# Residue-level effects of sequence swaps in a minibinder against a nucleotidyltransferase domain protein

The target was a polymerase nucleotidyl transferase domain-containing protein from an unclassified member of the Verrucomicrobiota. The binder was a 75-residue minibinder.

Target sequence: MDESLLRAILGKIVEHCRPQRVILFGSRARGDARTDSDVDLLVEMETSDPMPERRRKIRELFHGRRWGLDVLVYTPAEMAQRRGSLASIVGEIEREGRLLYERH

Starting binder sequence: PSEKERKEIIEKLAEAAEEEIEKIKKENGEDTDKTALWDFASKVIKGIIKLFPGGQVSKEIIKDLVKRFFKVIFN

Structure prediction before any mutation:
């Protein structure tokens, strides 16, 4: 993974979304990514938007991109509610993911 | 069903789900809705648990299914 690309993606998300955390997951976090693998991101942020709108708004920050982008967006409450649950995508992301940003 | 038969049924269901996920990803390319694929995978896992009630599907089996589907979807 090109670290300058990751830094650019992160900078844009942090600026526009003010997230609590951003976690890279999937093959690029595991280290088994192909050149054409998507960038898989979990963005933890406060929002009242329904799920499809959350994903759309972040993907719009990167319109015209030539790389695949997957985004999951959960509020802190939703993260806490799902943490530790079996068959939970949140649990798996927190186990395998690479924390890119945490607000403190 | 026996423990062996249960594991065989679970394996067949998991393989069928993985094949469907790969098919959808191939058909849709960059437009693949991976959140919807995860919703599908979650339903398969819940269906497997429901098919074998009373704790017959161990936490280890569930974690394995989650990891398998996660890797297929987000590879």
């Amino acid at each position: 993974m090109d670290e300058s690309l990751l830094r650019a993606i992160l900078g844009k998300i942090v600026e526009h979304c003010r997230p609590q955390r951003v976690i890279l997951f999937g093959s690029r976090a595991r280290g088994d990514a192909r050149t054409d693998s998507d960038v898989d991101l979990l963005v933890e942020m406060e929002t009242s938007d329904p799920m499809p709108e959350r994903r759309r708004k972040i993907r719009e920050l990167f319109h015209g991109r030539r790389w695949g982008l997957d985004v999951l967006v959960y509020t802190p409450a939703e993260m806490a509610q799902r943490r530790g649950s079996l068959a939970s995508i949140v649990g798996e992301i927190e186990r395998e993911g690479r924390l890119l940003y945490e607000r403190h | 069903p026996s423990e062996k038969e249960r594991k065989e049924i679970i394996e067949k269901l998991a393989e069928a789900a993985e094949e469907e996920i790969e098919k959808i990803k191939k058909e849709n390319g960059e437009d693949t809705d991976k959140t919807a694929l995860w919703d599908f995978a979650s339903k398969v896992i819940k269906g497997i648990i429901k098919l074998f009630p009373g704790g017959q599907v161990s936490k280890e089996i569930i974690k394995d299914l989650v990891k398998r589907f996660f890797k297929v979807i987000f590879n």

All complex structures were predicted, and each swap's effect on binding was judged from those models; nothing was measured.

The site on the target combined a greasy surface with charged surroundings. Strand residues L72 and Y74 and helix residues M51, I89, V90 and I93 supplied most of the hydrophobic surface. Acidic D40, D70 and E92 and basic R30, R55, R59 and R82 lay among them, and a loop ran from S85 to S88.

The starting binder met this site with helices 2 and 3. On helix 2, K34 formed salt bridges with target D38 and D70, and W38 packed against I89. On helix 3, K59, I62 and K63 rested on L86, V66 on A87 and E92, and K71 on R30. F70 reached F25, I89, E92, I93 and E96. F74 packed on F25, D40 and I89, while its backbone hydrogen-bonded to S27 and R30.

Each design below carried its swap on the best design so far, which was replaced only when a design was predicted to bind better.

## 1. A17S

With A17S on the binder, predicted binding was flat against the best design so far, which was retained. Position 17, on helix 1, had no steady target contact as alanine or as serine. The salt bridge from binder K34 to target D70 was absent from the new model, but the contacts did not link that to the swap. A small change away from the interface probably had little to act on.

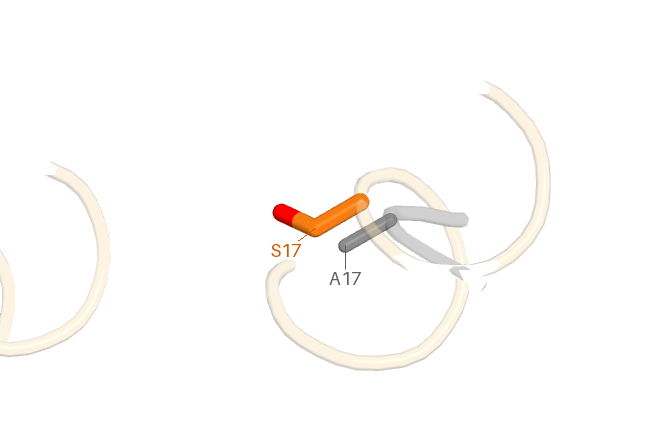
Close-up of A17S, with the old side chain in gray and the new one in orange; no target residue is close enough to be drawn. Here and below, any dashes link polar atoms that lie close in one sampled model; the text counts only contacts that most of the models share.

## 2. K71D and F74H

Variant K71D/F74H, scored against the target, showed a predicted loss in affinity and was not carried forward. Both positions are on helix 3. K71 had packed on target R30, and F74 on F25, D40 and I89. The new side chains were not placed reliably, so their contacts could not be read. Replacing phenylalanine with the more polar histidine may have weakened hydrophobic packing, but the two swaps were not separated.

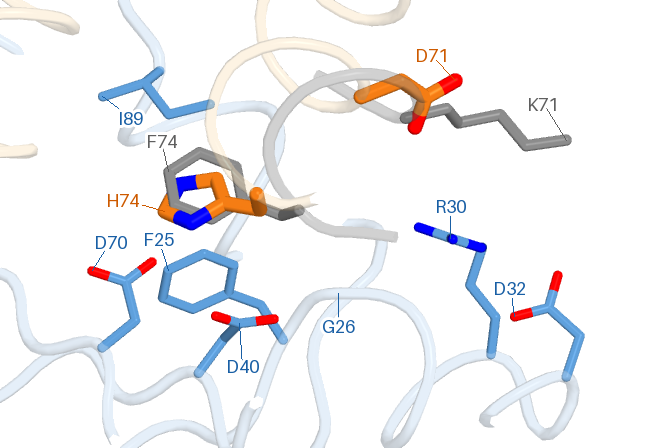
Close-up of K71D and F74H, with target residues F25, G26, R30, D32, D40, D70 and I89.

## 3. K67S

Judged against the best design so far, the K67S variant's predicted hold on the target was neither firmer nor looser, and the earlier design stayed in place. K67, on helix 3, had only grazed target E92, and S67 made no steady contact. The lysine's slight touch probably contributed little.

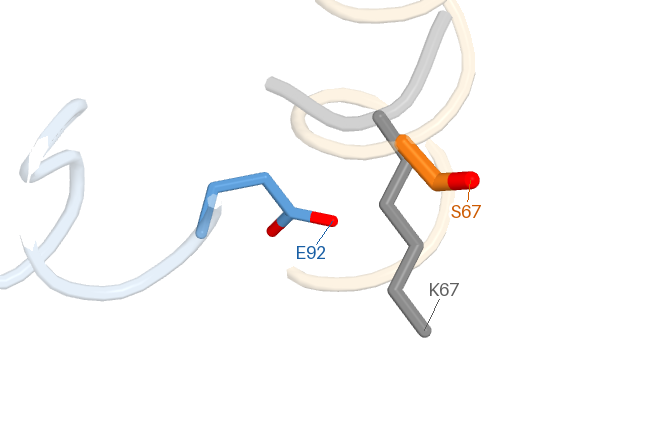
Close-up of K67S, with target residue E92.

## 4. F70I

For F70I, predicted binding held steady, and the best design so far was unchanged. F70 had packed on target F25, I89, E92, I93 and E96; the smaller I70 kept only I89 and E92. Binder K67 now packed on E92 as well. Isoleucine is also hydrophobic, which may be why the narrower contact was tolerated.

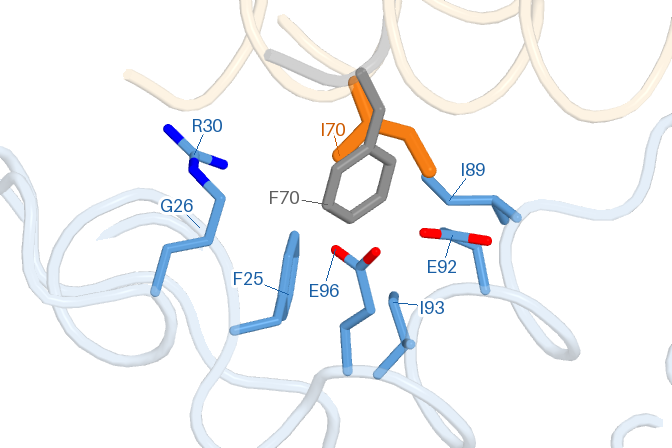
Close-up of F70I, with target residues F25, G26, R30, I89, E92, I93 and E96.

## 5. K71R

Under the K71R variant, interaction with the target was predicted to be unaffected, so the swap was not kept. K71 had packed on target R30, and R71 did the same, with two like charges close together. Since lysine is also positively charged, the swap preserved the character of the contact, a likely reason for the flat result.

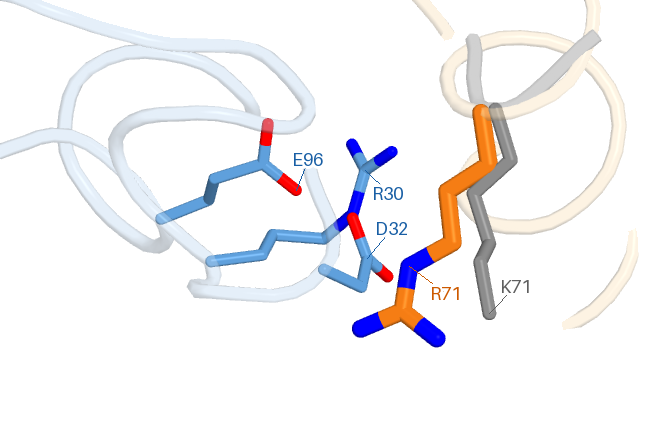
Close-up of K71R, with target residues R30, D32 and E96.

## 6. T35E and W38I

When T35E and W38I were modeled together, the complex was predicted to be stabilized, and this became the best design so far. On helix 2, T35 had just touched target L72; E35 packed on M51 and Y74 and formed a salt bridge with R82. W38 had packed on I89, whereas I38 reached both L72 and I89.

Elsewhere, A41 gained packing on I89, F74 gained I93, and the S42 side chain hydrogen-bonded to the backbone of A87. K34 lost its salt bridge with D38 and its packing on D70, and K71 lost R30. The smaller isoleucine may have suited the hydrophobic surface better, but this design alone could not apportion the gain.

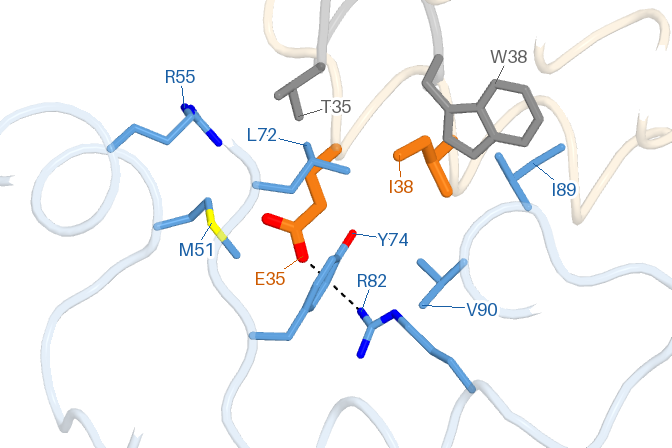
Close-up of T35E and W38I, with target residues M51, R55, L72, Y74, R82, I89 and V90.

## 7. K46R

With K46R on the binder, predicted binding was flat against the best design so far, which was kept. K46, on helix 2, had packed on target A87, while R46 made only marginal contact there. Binder I62 now packed on A87. Both side chains are long and positively charged, so the swap was chemically mild.

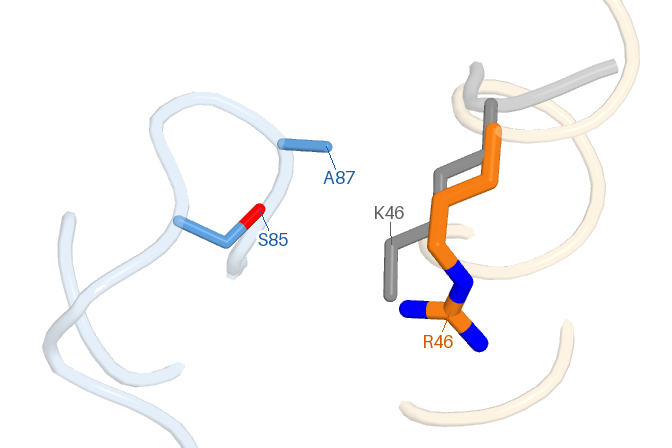
Close-up of K46R, with target residues S85 and A87.

## 8. F70W

Variant F70W, scored against the target, showed a predicted loss in affinity and was set aside. F70 had packed on target F25, I89 and I93. W70 kept F25 and I93 and added E92 and E96, but lost I89. Binder A41 also lost its packing on I89, and F74 its packing on I93. The larger tryptophan was probably harder to accommodate beside I89.

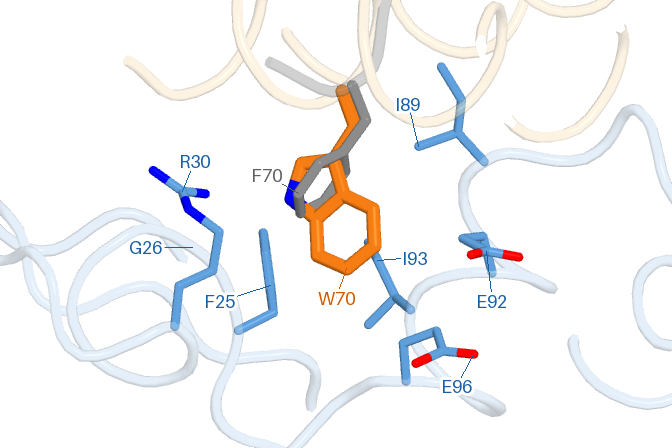
Close-up of F70W, with target residues F25, G26, R30, I89, E92, I93 and E96.

## 9. E35T

Judged against the best design so far, the E35T variant's predicted hold on the target was neither firmer nor looser, and E35 was retained. T35 still packed on target M51 but lost Y74 and the salt bridge with R82, while binder K34 regained packing on D70. Because this design kept I38 while restoring T35, the flat result suggests that W38I accounted for most of the earlier predicted gain.

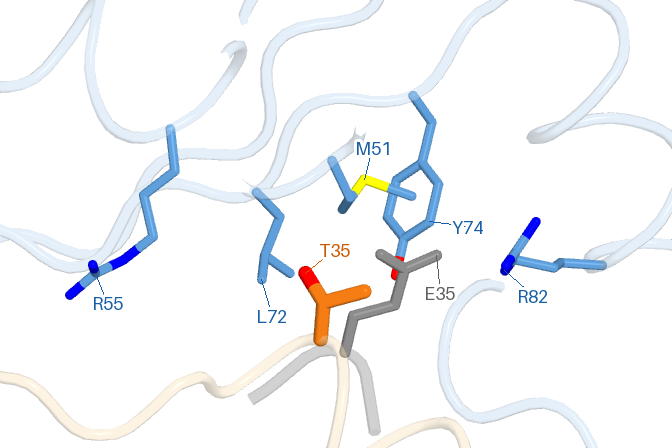
Close-up of E35T, with target residues M51, R55, L72, Y74 and R82.

## 10. S42D

For S42D, predicted binding improved by a large margin, and this became the best design so far. The S42 side chain had hydrogen-bonded to the backbone of target A87. D42 instead hydrogen-bonded to the backbone of I89 and packed on S88. I38 gained V90 and I62 gained A87, while F74 lost I93. The longer, charged aspartate may have formed a stronger polar contact than serine.

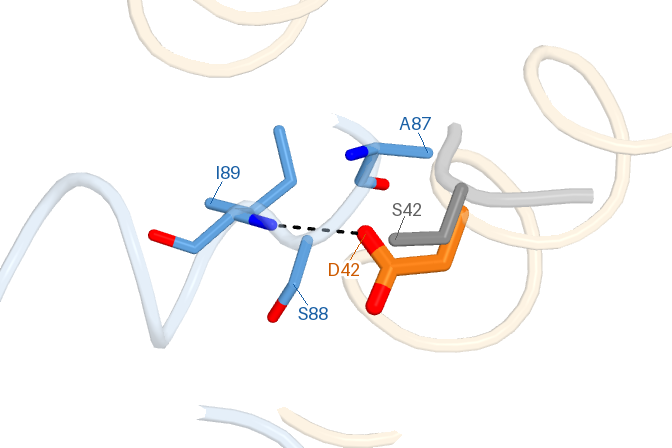
Close-up of S42D, with target residues A87, S88 and I89.

## 11. I61F

Under the I61F variant, interaction with the target was predicted to be unaffected, and the swap was not carried forward. Position 61, on helix 3, had no steady target contact before or after. Added aromatic bulk there probably had no direct route to the interface.

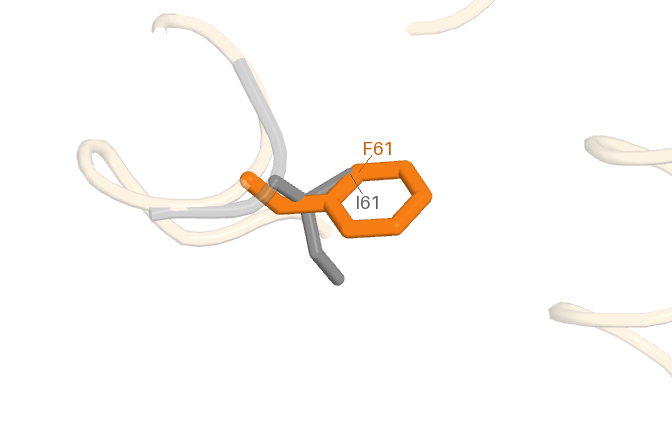
Close-up of I61F; no target residue is close enough to be drawn.

## 12. I38F

When I38F was modeled, the complex was predicted to be strongly destabilized, and I38 was retained. I38 had packed on target L72, I89 and V90; F38 kept I89 but exchanged the other two for A87 and S88, and the whole binder shifted.

Binder E35 lost M51, D39 lost a salt bridge with R82, and D42 lost its packing on S88. New salt bridges from E30 to R65 and K34 to D38, plus K34 packing on D70, did not compensate. The larger aromatic ring probably fitted this surface poorly.

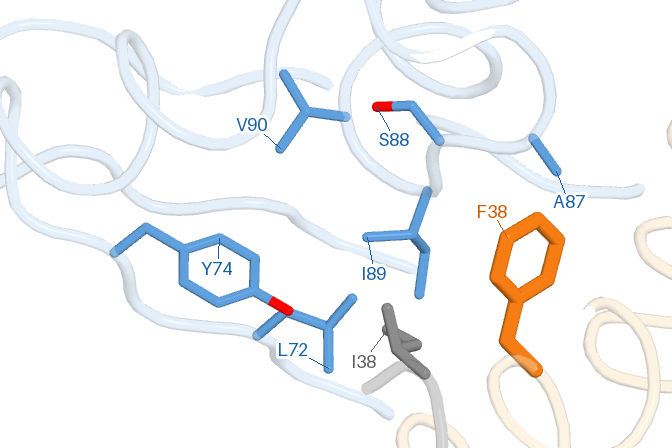
Close-up of I38F, with target residues L72, Y74, A87, S88, I89 and V90.

## 13. E35L and F70M

With E35L and F70M together on the binder, predicted binding was flat against the best design so far, which remained in place. L35 packed on target M51 and Y74, as E35 had. F70 had touched F25, G26, I89 and I93, whereas M70 touched I89 and E92. I38 lost V90, and D39 lost its salt bridge with R82. Both new side chains are hydrophobic and kept some packing, but offsetting effects cannot be excluded.

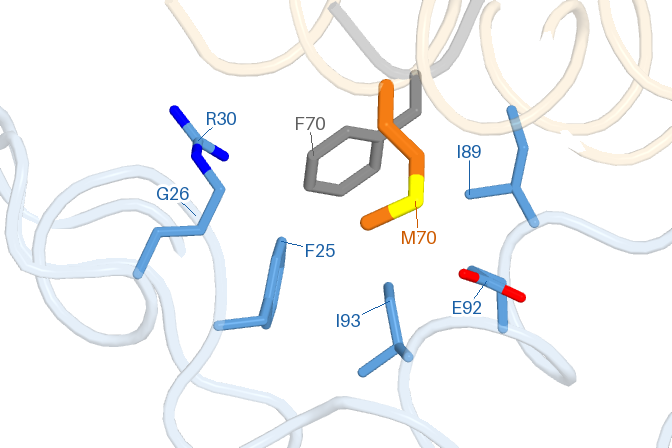
Close-up of F70M, with target residues F25, G26, R30, I89, E92 and I93.

## 14. F70R

Variant F70R, scored against the target, showed a predicted gain in affinity and became the best design so far. F70 had packed on target F25, G26, I89 and I93. R70 gave up F25 and G26, kept I89 and I93, and added packing and a salt bridge with E92. It also sat near the like-charged R30. The opposite charge of E92 probably outweighed that repulsion.

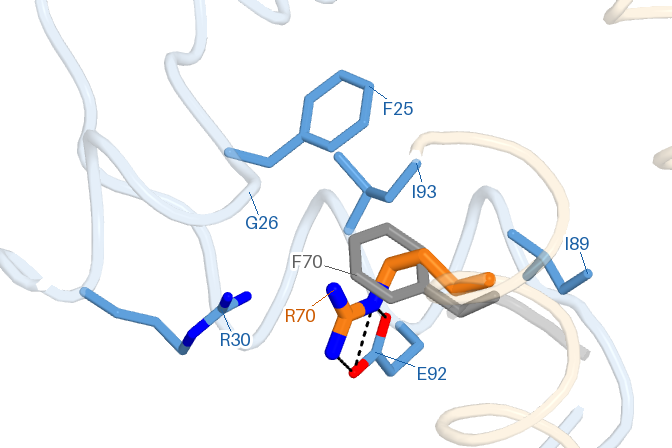
Close-up of F70R, with target residues F25, G26, R30, I89, E92 and I93.

## 15. D42I and K63V

Judged against the best design so far, the D42I/K63V variant's predicted hold on the target was far looser, and neither swap was kept. I42 still packed on target S88 but lacked D42's hydrogen bond to the backbone of I89. K63 had barely met L86, while V63 packed on it. Binder K46 lost A87. Loss of the polar contact at position 42 is a plausible cause, though the swaps were not tested apart.

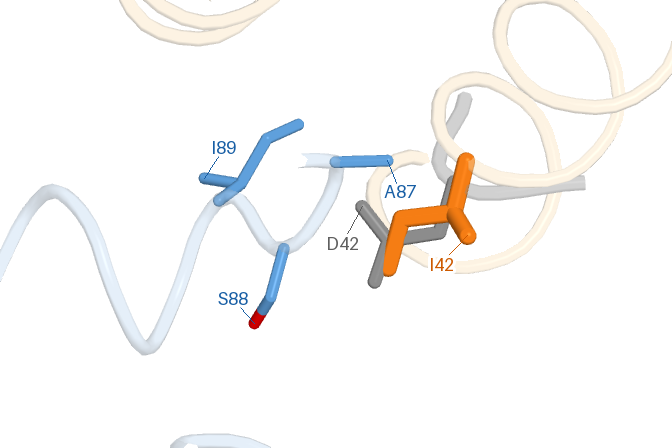
Close-up of D42I, with target residues A87, S88 and I89.

## 16. P1M and S58T

For P1M and S58T together, predicted binding held steady, and the best design so far was unchanged. Both loop positions lacked steady target contact before and after the swaps, which probably explains the flat result.

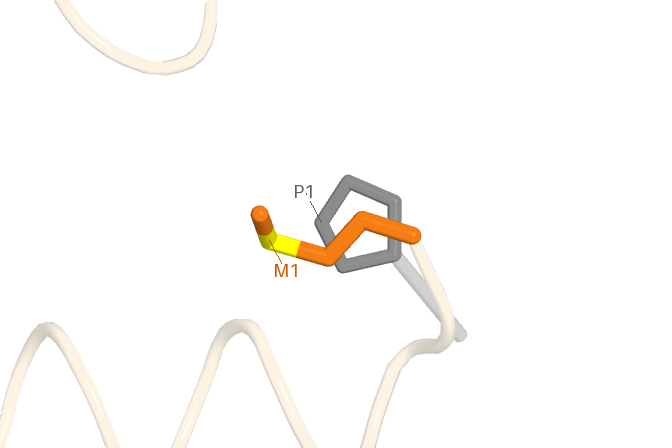
Close-up of P1M; no target residue is close enough to be drawn.

## Final design and what the target favors

The overall best was the F70R design, which carried T35E, W38I, S42D and F70R. It was predicted to bind far better than the starting binder.

Final binder sequence: PSEKERKEIIEKLAEAAEEEIEKIKKENGEDTDKEALIDFADKVIKGIIKLFPGGQVSKEIIKDLVKRFRKVIFN

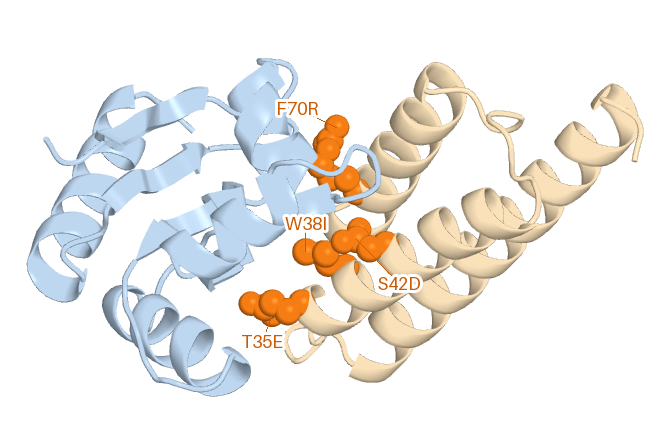
The whole final complex, with the target in pale blue, the binder in pale orange and the side chains that differ from the start as orange spheres.

The predictions favor a compact hydrophobic residue at binder position 38, facing target L72, I89 and V90. Isoleucine served well; phenylalanine was much worse, and the evidence also counted against tryptophan. At position 42, they favor a side chain that can hydrogen-bond to the target backbone near I89. Aspartate was far better than serine, and isoleucine appeared in a much weaker design, though alongside K63V.

Position 70 favors arginine, which can pair with target E92 while packing on I89 and I93. Isoleucine was tolerated there, as was methionine alongside E35L, but tryptophan is best avoided. F74 is worth keeping for its packing, in the final model on F25, D70 and L72, although its only replacement was tested together with K71D.

Position 35 was permissive: glutamate and threonine were predicted to be equivalent, and leucine was tolerated alongside F70M. In the final model, K34 paired with target D70 and E30 with R59, which suits the charges around the site, but neither binder residue was varied. Swaps at positions without steady target contact, such as 17 and 61, offered no predicted benefit.